Researcher: The target is an HTH araC/xylS-type domain-containing protein from Flavobacteriaceae: MFPSSEVTTNNIDEIFLDKATKIIVNNISDVDFKQEDLLKEMGIGRSQLYRKINSLTGNNPSYFIRTIRLRYASDLLVQNKYSIKEVTHLSGFNSTAYFSKTFRELFNVTPSEYIEQHKKETE

The starting nanobody, numbered sequentially, is: QVQLVESGGGLVQAGGSLKVSCAASGRTFSNYAMAWFRQAPGKEREFVSGINWLGRTLYADSVKGRFTISRDNTKNTVSLQMDSLKPEDTAVYYCAAGRRYGVGVSDPDDMAYWGQGTQVTVSS

Backbone model:
Amino acid sequence: MFPSSEVTTNNIDEIFLDKATKIIVNNISDVDFKQEDLLKEMGIGRSQLYRKINSLTGNNPSYFIRTIRLRYASDLLVQNKYSIKEVTHLSGFNSTAYFSKTFRELFNVTPSEYIEQHKKETE
Amino acid sequence: QVQLVESGGGLVQAGGSLKVSCAASGRTFSNYAMAWFRQAPGKEREFVSGINWLGRTLYADSVKGRFTISRDNTKNTVSLQMDSLKPEDTAVYYCAAGRRYGVGVSDPDDMAYWGQGTQVTVSS
């Protein structure tokens, strides 16, 4: 059963999750920002946050926060202004090794390969 | 800045098929939600289909089972395959991109970039 057919319900869920994304980005470099902090900022219960994030993303809130961090990092990487270590910290990771591992899991390339790929695409 | 250019519109008989495509320029296309909206003469722009940056899709009820949205992040394109077309599908089809990392696709007020549109006309 796919309740996605109700535009008003999906629209409210989408607006809610876009608000959540804005909160995460506003706290992106804070390595201690976690789903409990997101709950507080959103003013909602844990099960409601989980349900809404899962329905649109297929992921739990902690994974969603990490995914936003990695996507934010990808934007920093292509600016060609920061080292990988700098991007790690600016994106809220405290370990470059962990950043590189999880980046590869999401993008199927290392951060260095991602930079090179995007230089080639813009040339 | 993201620029969006639609193509593939045209005239088709009812029951036929058509594919519209949207080429996007700009860095990190993969971080954007993408959507198709349409506007028939004298009507408000309405949501047709969207695909968020995680690859999840959403369809308006009027097109479910007939339209298929897809994206190709290596070519920076989003496409809409339209099958079993009806005269009611006649409209200008607009490609739109949301905010970076946004998941919302269905509200035109959440779209940051718009293409110029491509006309789709379905004759009876």
């Amino acid at each position: 059963m796919f309740p996605s057919s109700e535009v008003t319900t999906n629209n409210i869920d989408e607006i809610f999750l876009d608000k959540a994304t804005k909160i995460i980005v506003n706290n992106i470099s804070d390595v201690d920002f976690k789903q409990e902090d997101l709950l507080k900022e959103m003013g909602i219960g844990r099960s409601q946050l989980y349900r809404k994030i899962n329905s649109l993303t297929g992921n739990n809130p902690s994974y969603f926060i990490r995914t936003i961090r990695l996507r934010y990092a990808s934007d920093l990487l292509v600016q060609n202004k920061y080292s990988i270590k700098e991007v790690t910290h600016l994106s809220g990771f405290n370990s470059t090794a962990y950043f590189s591992k999880t980046f590869r899991e999401l993008f199927n390339v290392t951060p260095s390969e991602y930079i090179e790929q995007h230089k080639k695409e813009t040339e | 800045q993201v620029q969006l250019v639609e193509s593939g519109g045209g005239l088709v008989q009812a029951g036929g098929s058509l594919k519209v495509s949207c080429a996007a320029s700009g860095r990190t296309f993969s971080n954007y939600a993408m959507a198709w909206f349409r506007q028939a003469p004298g009507k408000e722009r309405e949501f047709v289909s969207g695909i968020n940056w995680l690859g999840r899709t959403l369809y308006a009820d009027s097109v479910k089972g007939r339209f298929t949205i897809s994206r190709d992040n290596t070519k920076n394109t989003v496409s809409l395959q339209m099958d079993s077309l009806k005269p009611e599908d006649t409209a200008v089809y607009y490609c739109a991109a949301g905010r970076r990392y946004g998941v919302g696709v269905s509200d035109p007020d959440d779209m940051a970039y718009w293409g110029q549109g491509t006309q789709v006309t379905v004759s009876s």

Modeller: All structures and binding effects here are a model's predictions, not measurements.

Researcher: Rank the nanobody's R100L/V103M/G104N against the start: which binds more strongly?

Modeller: The variant is predicted stronger and becomes the incumbent. The start has no reliable placement. Now, in CDR3, L100 lies against target D75, M103 meets target L17, D18 and F64, and the backbones of M103 and N104 hydrogen-bond to D18. Methionine plausibly suits that partly nonpolar patch, but the mutations share the credit.

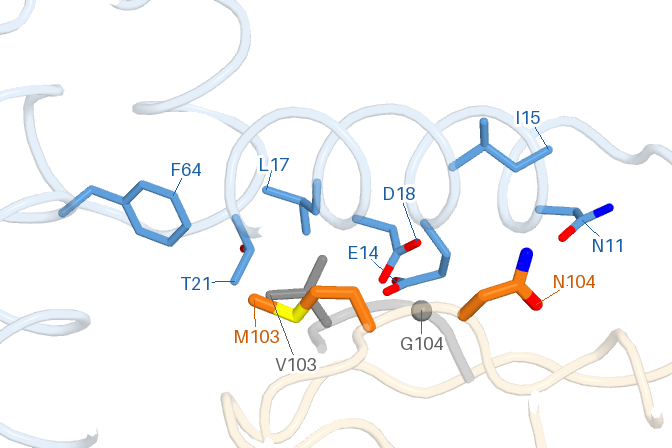
V103M/G104N near target L17, D18 and F64, with old side chains gray, new ones orange and target residues blue. Only one of the repeated predictions is pictured each time, with dashes for its possible hydrogen bonds; the description keeps to bonds found in a majority of the models.

Researcher: If I introduce L54I/R56H, does binding go down?

Modeller: Yes, predicted binding drops. In CDR2, L54 rests on target T57, which isoleucine only grazes. Histidine keeps R56's hydrogen bond to target L56's backbone but loses its salt bridges to target D13 and E14, probably because it is shorter and mostly uncharged. The nanobody also shifts.

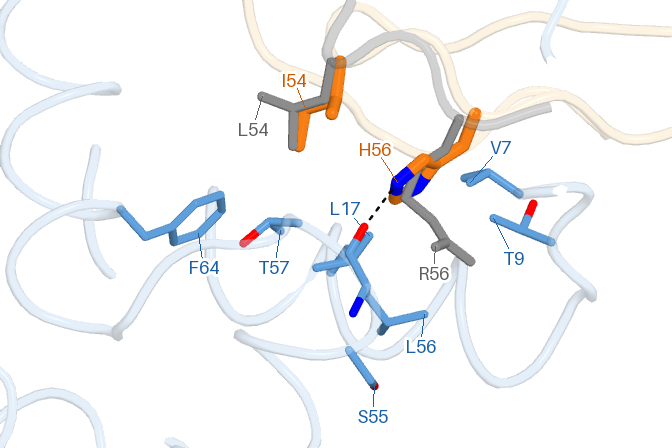
R56H/L54I near target V7, T9, L56 and T57.

Researcher: Is the incumbent improved by Y101N?

Modeller: It appears not; modelled binding worsens. Y101 sits against target V25, R71, Y72 and D75, hydrogen-bonding to D75. Asparagine offers only a hydrogen bond to target I68's backbone, and the pose moves. The ring's broad surface seems to matter.

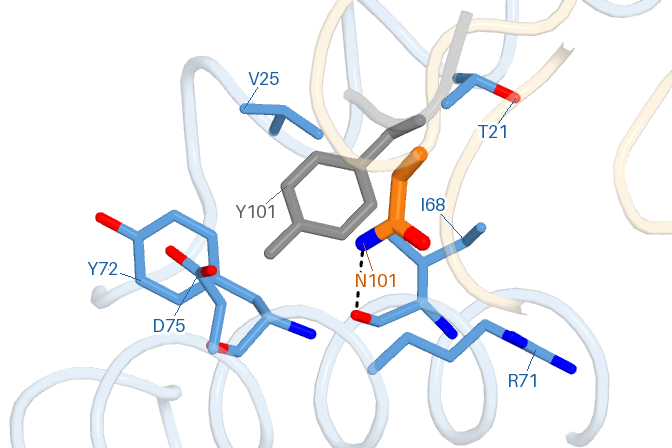
Y101N near target V25, I68, R71 and D75.

Researcher: Does R27K do anything to binding?

Modeller: Yes, it is predicted to strengthen it, so it is carried forward. This CDR1 lysine keeps the charge, the packing on target V78 and the hydrogen bond to its backbone. It also reaches target T122, which may explain the gain.

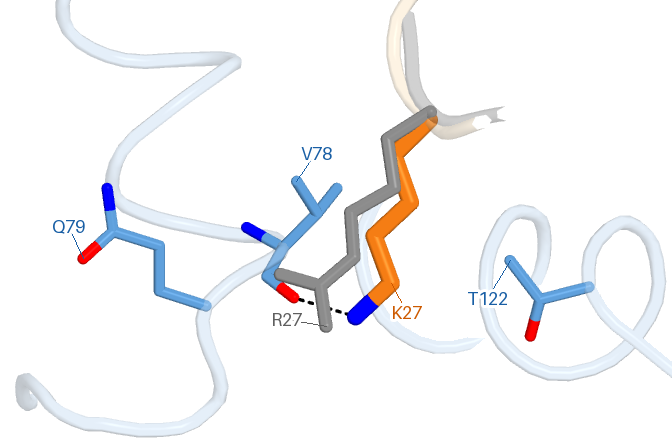
R27K near target V78 and T122.

Researcher: Is L58F/S106L bad news for binding?

Modeller: Yes, very bad in the prediction. L58 leans on target N11 and S106 hydrogen-bonds to it; the variant has no dependable pose. Leucine cannot replace that hydroxyl, and phenylalanine may crowd the loop.

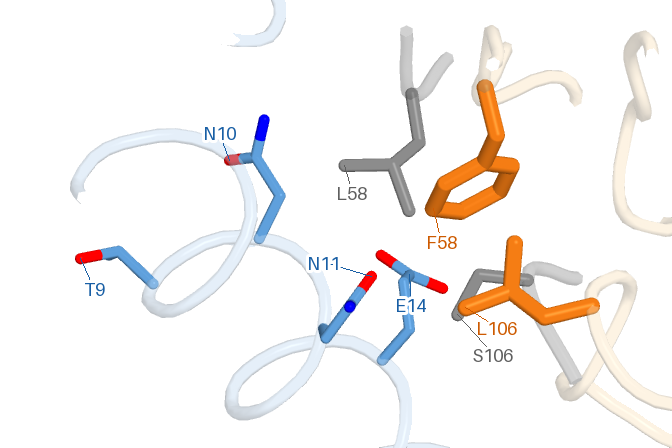
L58F/S106L near target T9, N11 and E14.

Researcher: How does T28S/Y59L look?

Modeller: Poor; computed binding deteriorates sharply. T28 hydrogen-bonds to target D75 and touches target V78, while serine holds neither. The pose shifts and K27 loses its contacts. Threonine's methyl may help seat CDR1, though Y59L could contribute despite neither residue there steadily touching the target.

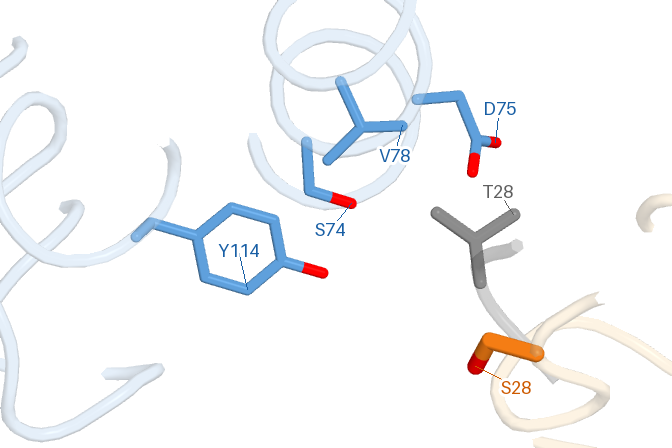
T28S near target D75, V78 and Y114.

Researcher: Which binds more strongly, R99F/N104Q/S106N or the incumbent?

Modeller: The incumbent, by prediction. F99 removes a like charge near target K22 but makes no steady contact. N104 rests on target D18, which the longer glutamine merely brushes. N106 keeps the hydrogen bond to target N11, yet the nanobody moves and K27 disengages.

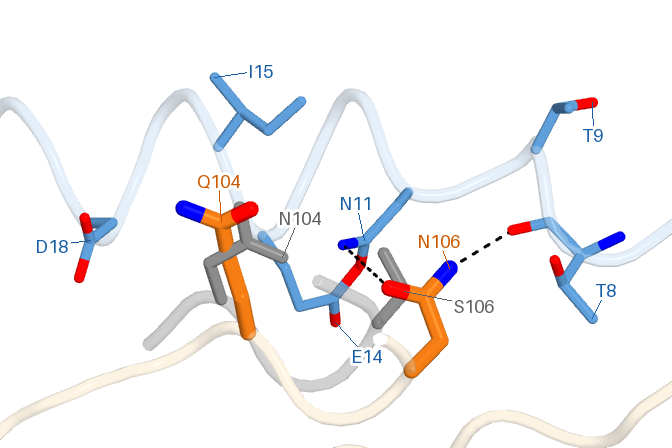
N104Q/S106N near target N11, I15 and D18.

Researcher: Does binding go down with S30A/N52F/G102E?

Modeller: Yes, predicted binding drops steeply, and no convincing pose remains. S30 bonds to target R71 through its backbone, which alanine could also do. N52 skims target E14 and L17, and G102 skims target D18, so added bulk or acid beside acid are likelier causes.

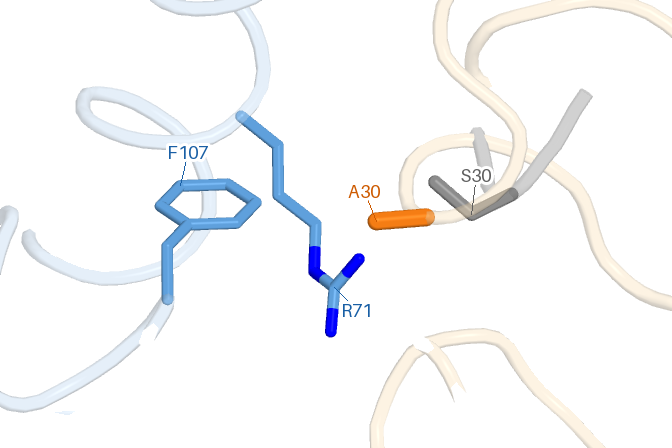
S30A near target R71 and F107.

Researcher: Is the nanobody improved by N31Y/G102H/S106Q?

Modeller: It appears not; modelled binding is far worse, with placement uncertain. N31's small amide hydrogen-bonds to target R71, S74 and D75, a network tyrosine is unlikely to reproduce. Larger residues at 102 and 106, by target D18 and N11, may also interfere.

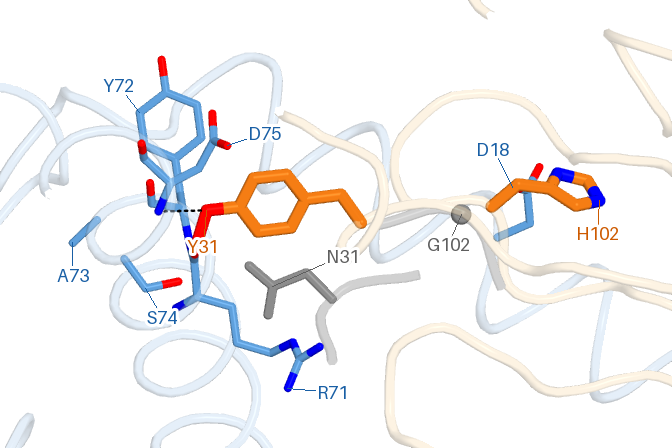
N31Y/G102H near target D18, R71, S74 and D75.

Researcher: Does L54R/L58S/N104T affect binding at all?

Modeller: Yes, it is predicted to weaken it greatly. The original residues pack against target T57, N11 and D18 respectively, and the variant finds no trustworthy pose. Making both leucines polar may sacrifice useful packing, but no mutation is isolated.

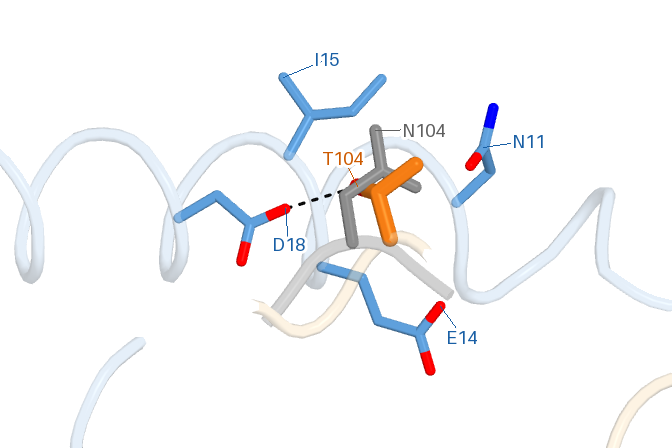
N104T near target N11, E14 and D18.

Researcher: Would Y101Q be bad news?

Modeller: Yes, the prediction is far worse. Tyrosine's contacts with target R71, Y72 and D75 give way to an unresolved pose. With both asparagine and glutamine faring worse, an amide seems no substitute for the ring.

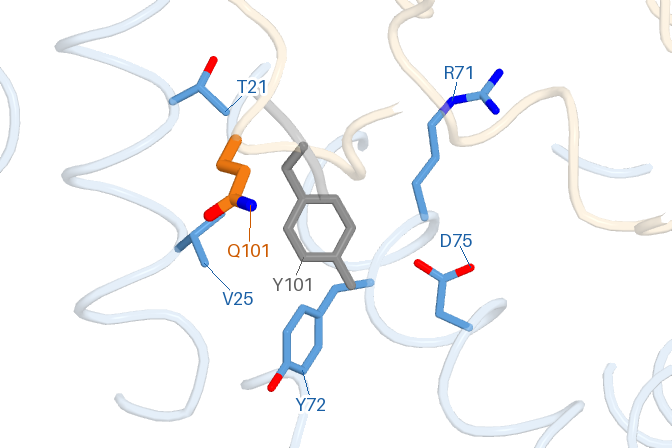
Y101Q near target R71, Y72 and D75.

Researcher: How does S30F/R56P/L100Y look for binding?

Modeller: Very poor in the model, with no settled placement. Proline cannot form R56's salt bridges to target D13 and E14. Rings replacing S30, by target R71, and L100, by target D75, may also be too bulky.

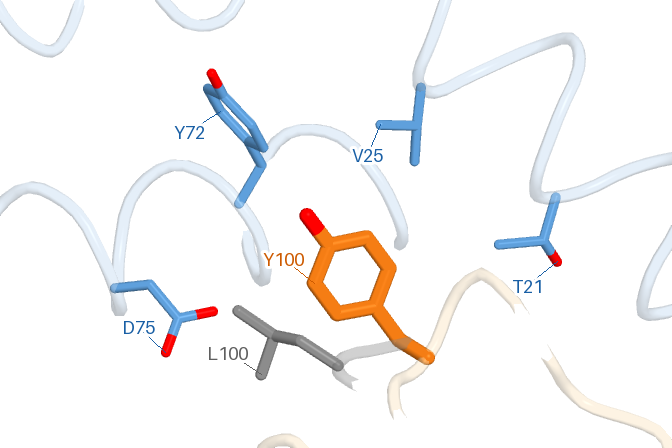
L100Y, laid onto the incumbent's pose, near target V25, Y72 and D75.

Researcher: Rank G102P against the incumbent.

Modeller: The incumbent is predicted to bind much more strongly. Both residues just graze target D18, but Y101 loses target D75 and M103 loses target F64, despite new CDR2 packing. Proline's rigid backbone may distort CDR3.

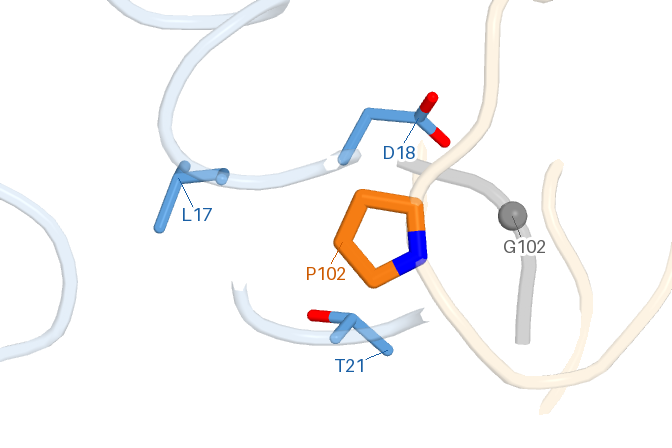
G102P near target L17, D18 and T21.

Researcher: If I introduce R99G/V105T, does binding go down?

Modeller: No, predicted binding rises, making this the incumbent. Neither new residue steadily contacts the target. W53 gains packing on target T67 and N104 on target E14, while Y101 stops packing on target D75. Removing R99's repulsion with target K22 may help, although the earlier design containing R99F removed it too and lost.

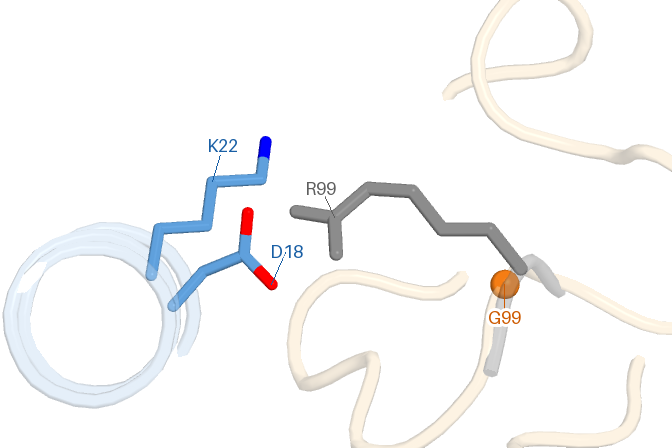
R99G near target D18 and K22.

Researcher: Is the incumbent improved by A33S?

Modeller: It appears so in the prediction, and the mutation stays. Neither residue has a steady target contact. Framework D61 gains a hydrogen bond to target T8, while W53 leaves target T67 and R56 loses its bond to target L56's backbone. These contacts do not clearly explain the gain.

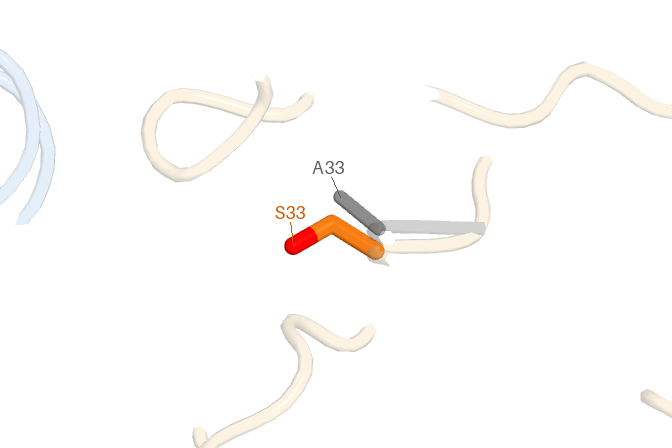
A33S, with no target residue close enough to draw.

Researcher: Does D110L do anything to binding?

Modeller: Yes, it weakens computed binding greatly. D110 forms a salt bridge with target K22, apparently outweighing repulsion from target D18. Leucine holds neither, the pose shifts, and framework E46 and F47 lose target V7 and T9.

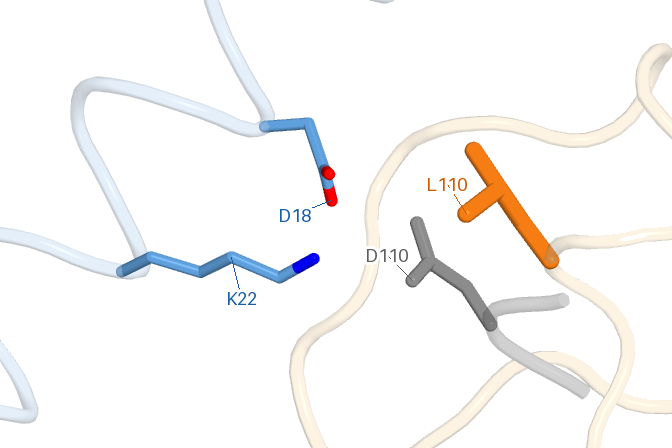
D110L near target D18 and K22.

Researcher: Which design is best overall?

Modeller: The one carrying R27K/A33S/R99G/R100L/V103M/G104N/V105T, predicted to bind far better than the start, with a confidently modelled interface: QVQLVESGGGLVQAGGSLKVSCAASGKTFSNYSMAWFRQAPGKEREFVSGINWLGRTLYADSVKGRFTISRDNTKNTVSLQMDSLKPEDTAVYYCAAGGLYGMNTSDPDDMAYWGQGTQVTVSS

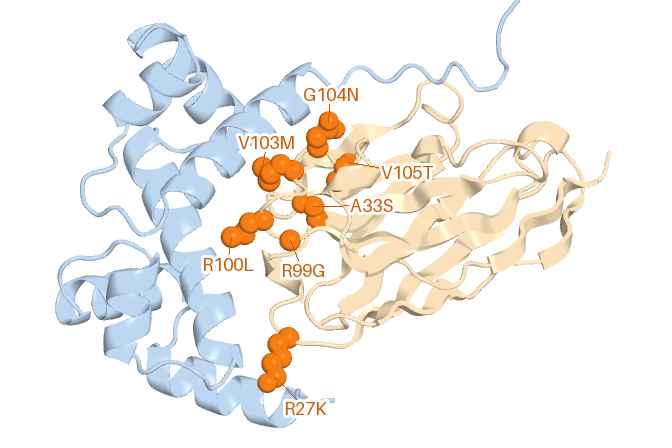
The final complex, target pale blue and nanobody pale orange, with side chains differing from the start as orange spheres.

Researcher: What does this target want from a binder?

Modeller: The predictions favor nonpolar and aromatic packing on its helices. In the best design, L100 covers target V25, R71 and Y72, Y101 now rests on target K22 and V25, M103 on target L17, D18 and T21, and W53 on target I68 and R71.

Around these, they favor compact hydrogen-bonding residues: T28 and N31 at target D75, N104 beside target D18, and S106 at target N11. K27 reaches target V78, and charges are complementary, R56 facing target D13 and E14 and D110 facing target K22. Leucines at 54 and 58 and the framework extend the contact onto target loops and T57.

The predictions disfavor amides at 101, proline at 102 and leucine at 110. Replacing R56, enlarging N31 or otherwise replacing G102 also looks risky, though that evidence comes only from combined mutations.